Side-chain changes in a nanobody directed at a BrnT family toxin

The target is a BrnT family toxin from Coriobacteriales, possibly one domain of it: MKEDYEFEWDSEKAKTNSHKHGISFPEAETIWDDPQALEVHLVSDPEDRWAIIGRTAKDCYLTAIFTWRDSRIRIISARKSTKKEIDSYEKYQ

The starting design is a nanobody: QVQLVESGGGLVQPGRSLRLSCAASGYTFNRNTMAWYRQAPGKQRELVASISIDGTTTYADSVKGRFTISRDNGKNTVYLQMNSLKPEDTAVYYCNVRANGYWGQGTQVTVSS

Computed backbone of the complex, before any changes:
């Protein structure tokens, strides 16, 4: 069974992220639609955080940093993926 | 199509152990965090444990030290070893692919005298 996730974020972080990286957090939600998305754990302290790399268009890869709040995804940052991240995405086939 | 099939649930006495399995097919098991959730009657579904592709684990406070999540990427299977079971662990246990929101149908665990 598939259930769509709910997302949340800090509004000031979303503004800063959009200015810095040109990626809106609503746009970043589409990363979670990629069935081939690559998720890796980053840190445990002070809270667990993950990175997810997803292909959102033919030549467009986004990376989001996120944590969980119960069943909700809290987006912390989002940007275009680096070459190294894209290489990792492709290698894990 | 992604399919998740849980097994290993049952009726056990308090203090005993169970091992749950979740077999996955039709998707990229090796790319995603896998998780176990549980839902008791009348309660909301809660996270029990998660395991990332690199083996990093997280646990709910209520199960730390008693439950162990593990994964076998060669078999596309995630496990939950549940030791020292208590009546409050009674629930339907669900396997979940965190990134894509796929869920199994669940397996019942009942801990009762």
């Amino acid at each position: 069974m598939k259930e769509d996730y709910e997302f949340e974020w800090d509004s000031e972080k979303a503004k800063t992220n959009s200015h810095k990286h040109g990626i809106s957090f609503p746009e970043a939600e589409t990363i979670w639609d990629d069935p081939q998305a690559l998720e890796v754990h980053l840190v445990s302290d002070p809270e667990d955080r993950w990175a997810i790399i997803g292909r959102t268009a033919k030549d467009c890869y986004l990376t989001a940093i996120f944590t969980w709040r119960d069943s909700r995804i809290r987006i912390i940052s989002a940007r275009k993926s680096t070459k190294k991240e894209i290489d990792s995405y492709e290698k894990y086939q | 199509q992604v399919q998740l099939v849980e097994s290993g649930g049952g009726l056990v006495q308090p203090g005993r152990s169970l091992r749950l399995s979740c077999a996955a097919s039709g998707y990229t098991f090796n790319r995603n965090t896998m998780a176990w959730y549980r839902q008791a009657p009348g309660k909301q579904r809660e996270l029990v444990a998660s395991i990332s592709i690199d083996g990093t684990t997280t646990y709910a406070d209520s199960v730390k030290g008693r439950f162990t999540i593990s994964r076998d990427n060669g078999k596309n299977t995630v496990y939950l070893q549940m030791n020292s079971l208590k009546p409050e662990d009674t629930a339907v246990y669900y396997c979940n692919v965190r990134a894509n929101g796929y869920w199994g149908q669940g397996t019942q665990v009942t801990v009762s005298s």

All structures and outcomes here are computed predictions, untested by experiment. Residues are numbered sequentially along each chain, without an antibody numbering scheme.

The site centres on the target strand L38 to H41 and its surroundings. In the binder's CDR1, R31 hydrogen bonds to the backbone of target Q36, Y89 and Y92, and T33 bonds to target E39. CDR2 lies against target H41, D48 and W50. CDR3 and the adjacent framework follow the target's N-terminal segment, M1 to Y5, with CDR3 also reaching target D34 and W68. Each variant is made from the best design so far and compared with it.

The first variant combines S50E in CDR2 with G101K in CDR3 and is predicted to be severely damaging. Binder S50 only grazes target W50, whereas the G101 backbone hydrogen bonds to target E3 and Y5. The variant cannot be placed reliably on the target, so the contacts of its two new charged side chains are unknown.

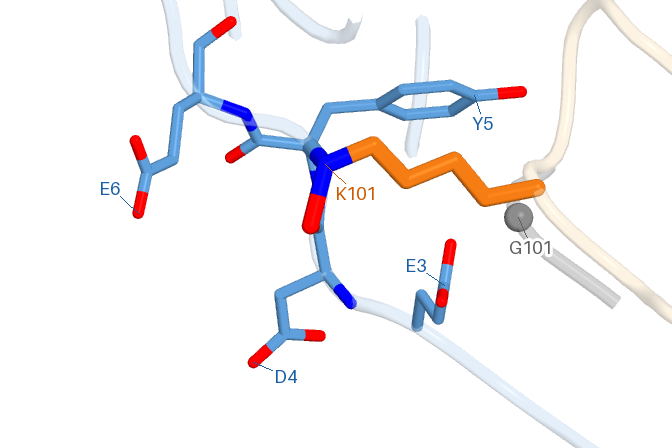
G101K is shown near target E3, D4, Y5 and E6, with the old side chain gray, the new one orange and target residues blue. Each close-up shows one of several predicted models, with close polar atoms joined by dashes; the text goes by what most predictions agree on, which may be fewer bonds.

For G101A with Y102H, both in CDR3, the predicted effect is strongly negative. Binder G101 pairs with the backbone of target E3, and Y102 rests against target K2. No dependable binding arrangement emerges after the changes. The added methyl group may disturb the backbone pairing, or histidine may cover K2 less well.

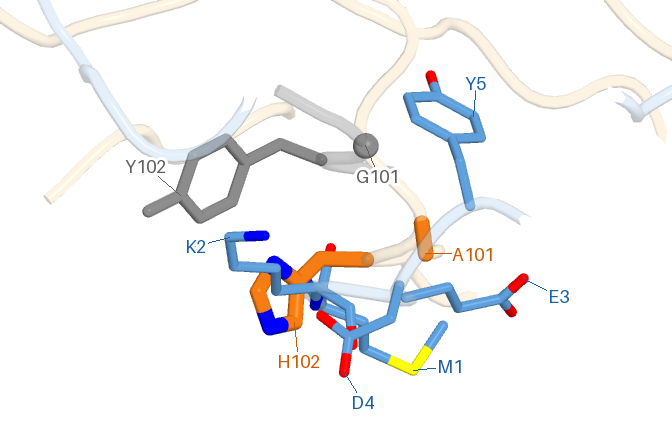
G101A and Y102H are overlaid on the earlier design's pose beside target M1 to Y5.

G101K alone is predicted to be damaging. The binder's position again becomes uncertain. Glycine allows close approaches and backbone angles that other residues disfavor, which may be what its bonds to target E3 and Y5 require. The loss is smaller than with S50E included, suggesting that the glutamate adds a cost in that pair.

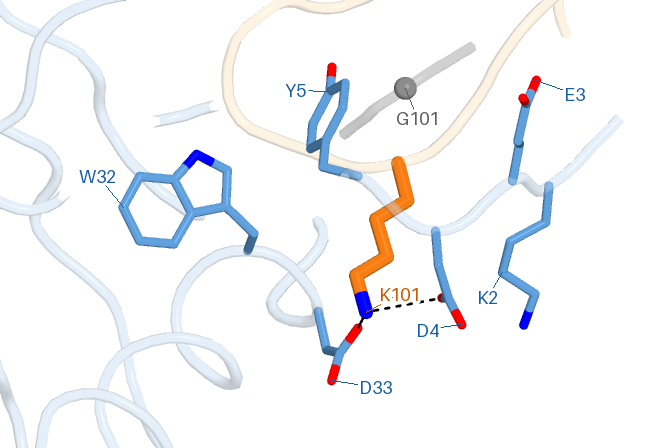
G101K is shown with target K2 to Y5, W32 and D33.

Pairing T33Y in CDR1 with A99G in CDR3 gives a variant predicted to bind much more weakly. Binder T33 hydrogen bonds to target E39, while A99 lightly touches target Y5, W32, E39 and I52. The new complex is poorly defined. Tyrosine may be too large to replace threonine, and glycine may loosen the loop, but their effects cannot be separated.

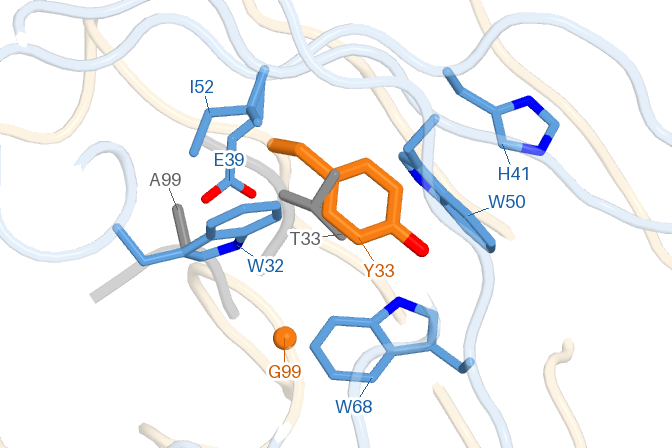
T33Y and A99G are shown among target W32, E39, H41, W50, I52 and W68.

G101Y has a strongly negative predicted effect. An aromatic ring now occupies the position whose backbone bonds to target E3 and Y5, and no reliable interface remains. Since lysine and tyrosine differ greatly in chemistry, the loss of glycine itself is a plausible common cause.

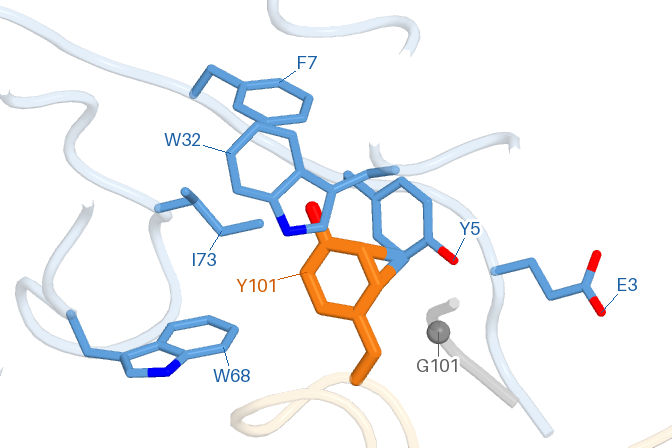
G101Y is shown with target E3, Y5, F7, W32, W68 and I73.

Together, the CDR3 changes N96Y and R98Y are predicted to be highly damaging. The binder's N96 side chain and R98 backbone both bond to target Y5, and R98 lies against target W68. Two rigid rings may fit this space poorly, although the variant's placement is too uncertain to show it.

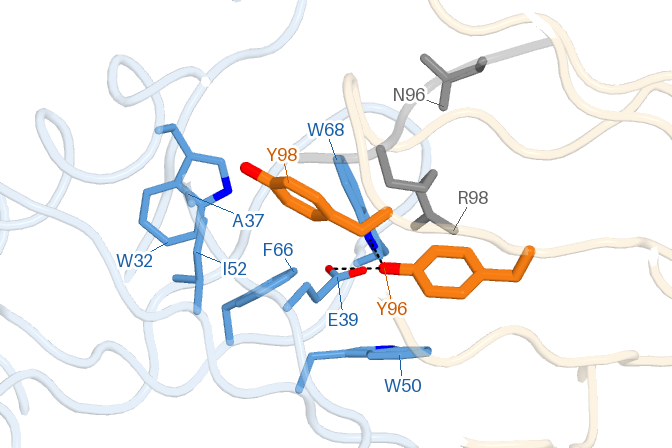
N96Y and R98Y are shown near target W32, E39, W50, F66 and W68.

N32H in CDR1 is predicted to be tolerated, with essentially no gain or loss. Binder N32 makes only glancing contact with target A37 and E39. Histidine hydrogen bonds to the backbone of target P35 and A37 and sits against A37, while binder N100 gains a bond to the target W32 backbone. These added contacts bring no evident benefit, and the change is not carried forward.

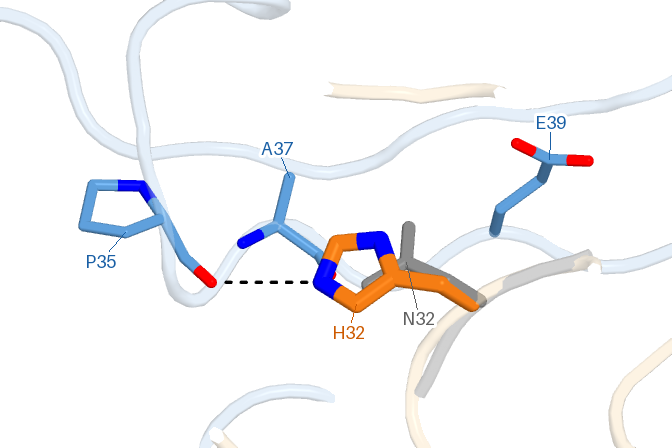
N32H is shown beside target P35, A37 and E39.

With R98K, the nanobody is predicted to bind more weakly. Binder R98 contacts target W68 and bonds to target Y5 through its backbone, while the lysine variant has no well-defined placement. Both residues are positive, so charge alone seems insufficient. Arginine's longer reach and flat guanidinium group may suit the tryptophan better.

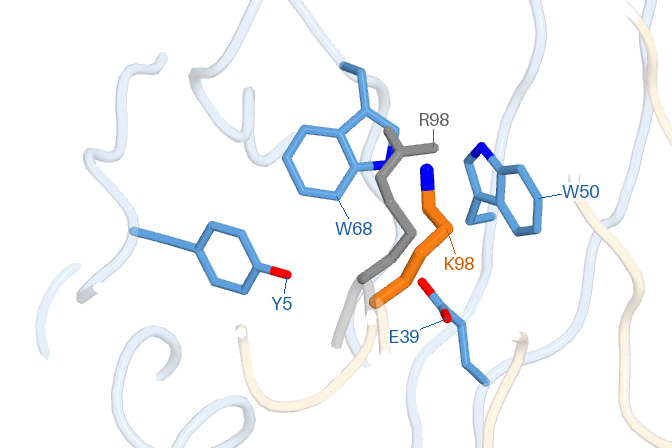
R98K is shown with target Y5, E39, W50 and W68.

The predicted effect of R31Y in CDR1 with T58D in CDR2 is negative. Besides its hydrogen bonds, binder R31 lies along target Q36, L38 and Y92, and T58 touches target D48. The new contacts are unresolved. Tyrosine cannot match arginine's array of hydrogen bond donors, and aspartate may repel D48, so either change could be responsible.

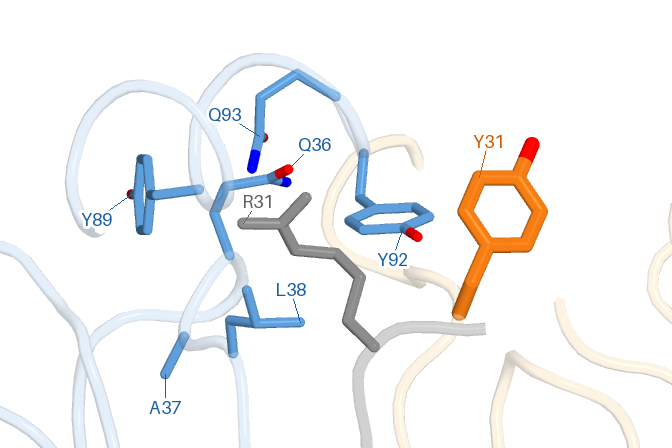
R31Y is shown near target Q36, L38, Y89 and Y92.

A variant carrying R31S and N96M is predicted to bind more weakly. Serine is probably too short to reach the target backbone groups held by binder R31, and methionine cannot reproduce the amide bond-donating chemistry that N96 offers target Y5. Without a trustworthy model of the complex, neither explanation can be singled out.

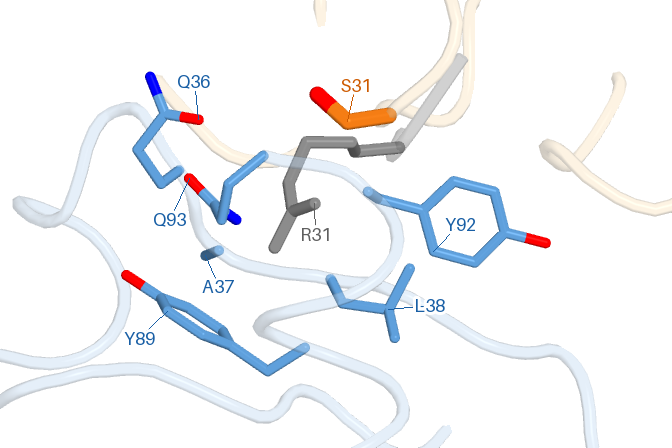
R31S is shown with target Q36 to L38, Y89, Y92 and Q93.

Y27N in CDR1 together with T58R in CDR2 is predicted to be advantageous. Where binder T58 simply touches target D48, arginine forms a salt bridge with it and hydrogen bonds to target S44. Binder position 27 goes from no consistent contact to brushing target P35 and Q36. Elsewhere, binder T56 loses its contact with target H41, and the V97 backbone loses its bond to target Y5. The new charge pair is the likelier source of the gain, though it is not tested alone. Both changes are carried forward.

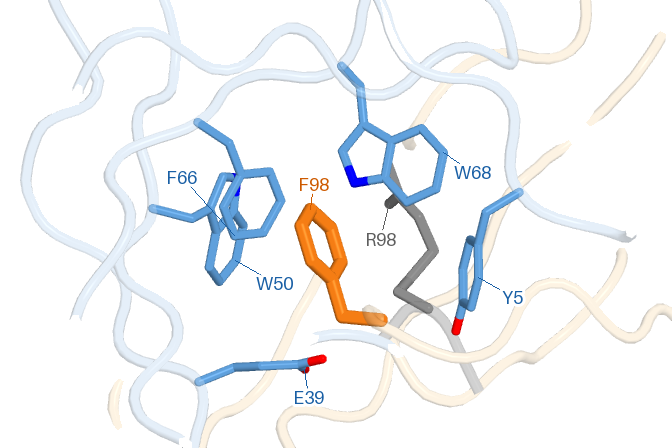
R98F is shown with target Y5, E39, W50, F66 and W68.

The variant just described is preceded by one other made from the starting design, R98F with Y102R, whose predicted effect is strongly negative. It replaces the binder side chains lying against target W68 and K2, and yields no reliable complex. Phenylalanine may substitute poorly for arginine, and R102 may be repelled by target K2. Neither change is kept, so the Y27N and T58R variant that follows it becomes the best design so far.

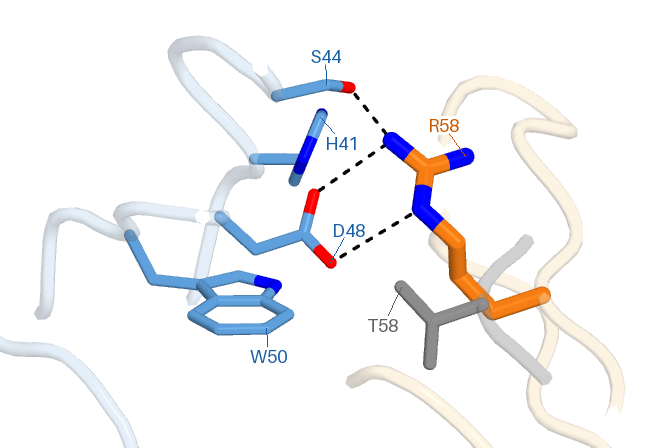
T58R is shown beside target H41, S44, D48 and W50.

On the design containing N27 and R58, G101L is predicted to be severely damaging. The glycine backbone bonds to target E3 and Y5, but with leucine the binder has no settled position. An aliphatic side chain thus fares poorly alongside the charged and aromatic ones, consistent with a need for glycine's geometry.

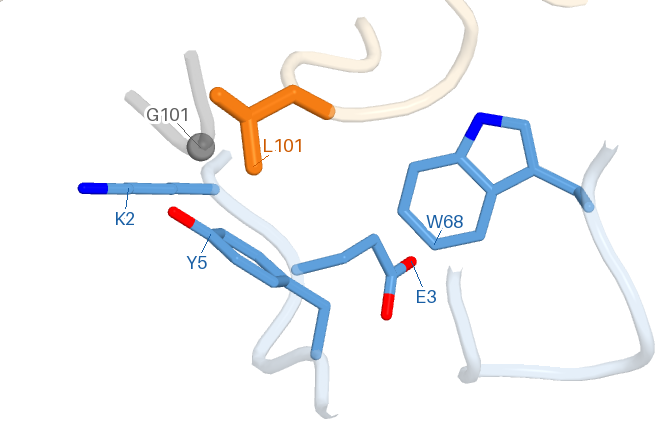
G101L is shown with target K2, E3, Y5 and W68.

Combining R58K with G101Y gives much weaker predicted binding. Lysine could in principle preserve binder R58's salt bridge to target D48, but the interface is too uncertain to tell. G101Y alone is already very damaging in the starting design and could explain the whole loss, so little is learned about lysine.

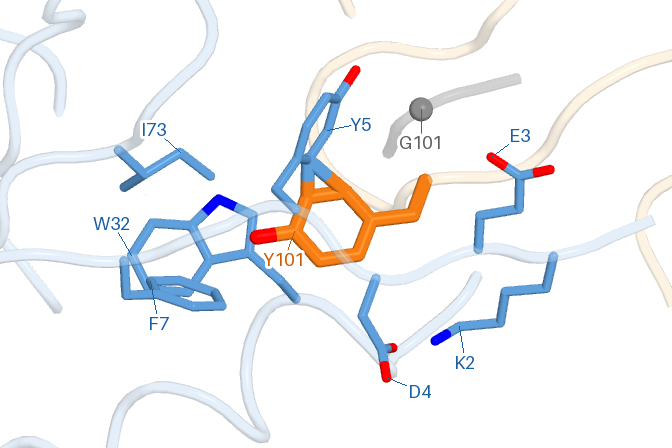
G101Y is shown near target K2 to Y5, F7, W32 and I73.

N100I in CDR3 is predicted to be highly advantageous. The binder gives up an asparagine hydrogen bond to the target D34 backbone, and isoleucine settles against target P35. The backbone bond from position 100 to target K2 persists, although binder G101 loses its bond to target Y5. Nonpolar contact appears to suit this target loop better, perhaps because burying an amide means stripping it of water. This variant becomes the best design so far.

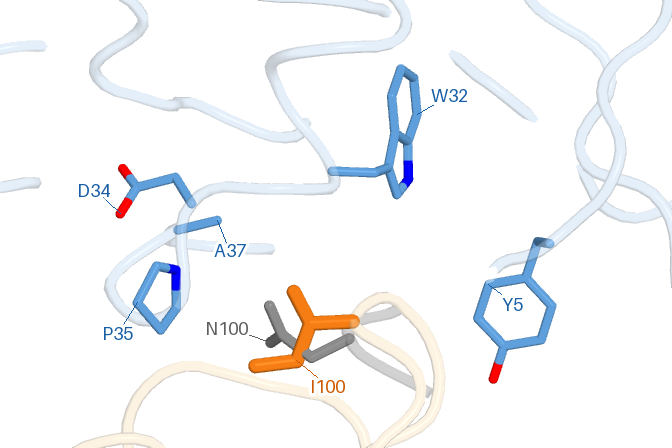
N100I is shown among target Y5, W32, D34, P35 and A37.

For R58N, the predicted effect is negative. The salt bridge to target D48 and the hydrogen bond to target S44 disappear, leaving the shorter, neutral asparagine in faint contact with D48. Binder N96 regains a bond to target Y5, which does not compensate. This single change supports the value of arginine's charge and reach, and R58 stays.

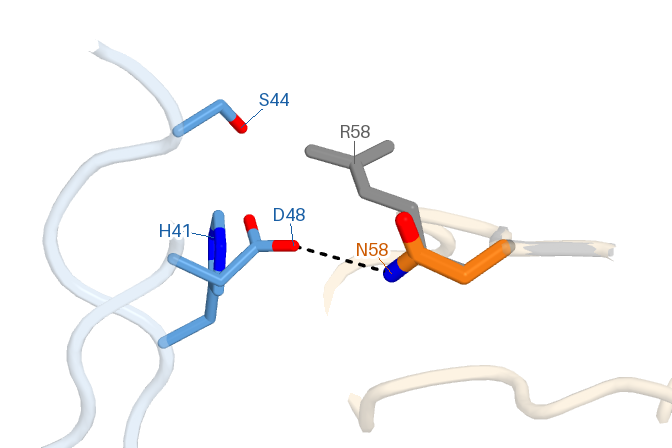
R58N is shown beside target H41, S44 and D48.

With N32S and I100L, the nanobody is predicted to bind more tightly. Binder N32, which in the best design so far bonds to the target A37 backbone, gives way to a serine that bonds to target E39. Leucine at binder position 100 keeps the backbone bond to target K2 and rests on target A37 instead of P35. The gain could come from the hydroxyl meeting a carboxylate, from a better nonpolar fit, or from both. Both changes are kept.

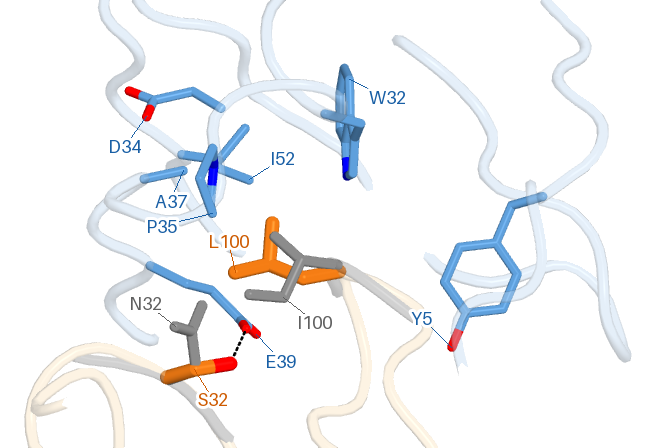
I100L and N32S are shown with target W32, P35, A37 and E39.

S32D with G101A is predicted to be severely damaging. Aspartate replaces the binder serine bonded to target E39 and may repel that acid, while alanine replaces the glycine paired with target E3. The variant has no reliable placement, and the cost cannot be divided between the changes.

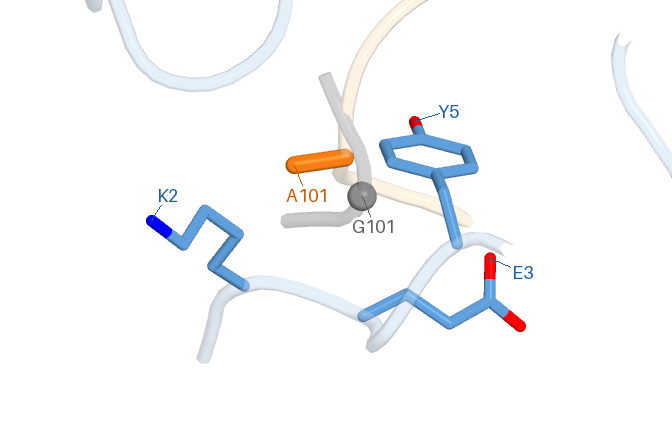
G101A is shown near target K2, E3 and Y5.

The best design overall carries Y27N, N32S, T58R and N100L, and is predicted to bind much more tightly than the start: QVQLVESGGGLVQPGRSLRLSCAASGNTFNRSTMAWYRQAPGKQRELVASISIDGTTRYADSVKGRFTISRDNGKNTVYLQMNSLKPEDTAVYYCNVRALGYWGQGTQVTVSS

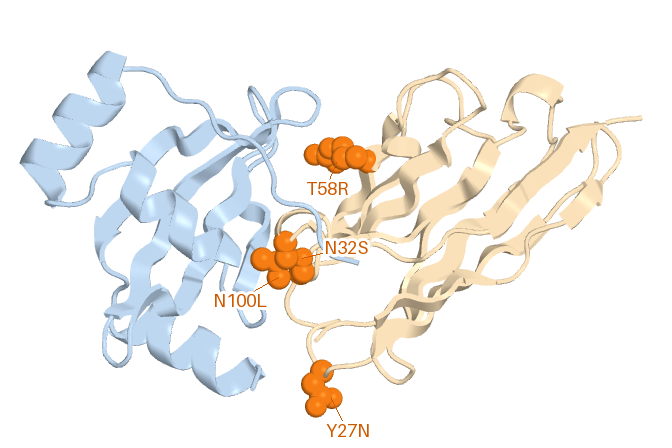
The final complex is shown with the target pale blue, the binder pale orange and the side chains that differ from the start as orange spheres.

The predictions favor a binder that meets this target's acidic residues with complementary groups: arginine at 58 for target D48 and nearby S44, small hydroxyl side chains at 32 and 33 for target E39, and the unvaried framework R45 for target E3. At binder position 100 they favor a branched nonpolar residue, leucine or isoleucine, against the target's P35 to A37 loop. They also favor retaining binder R31 against target Q36, L38 and Y92, R98 against target W68, and Y102 against target K2, although R31 and Y102 are changed only in pairs.

Most consistently, the predictions favor glycine at binder position 101, where the two backbones pair. They argue against adding a side chain there, exchanging R98 for lysine, or shortening R58 to asparagine. On the weaker evidence of paired changes, they also disfavor aromatic rings at binder positions 31, 33, 96 and 98, and acidic side chains facing target E39 or D48.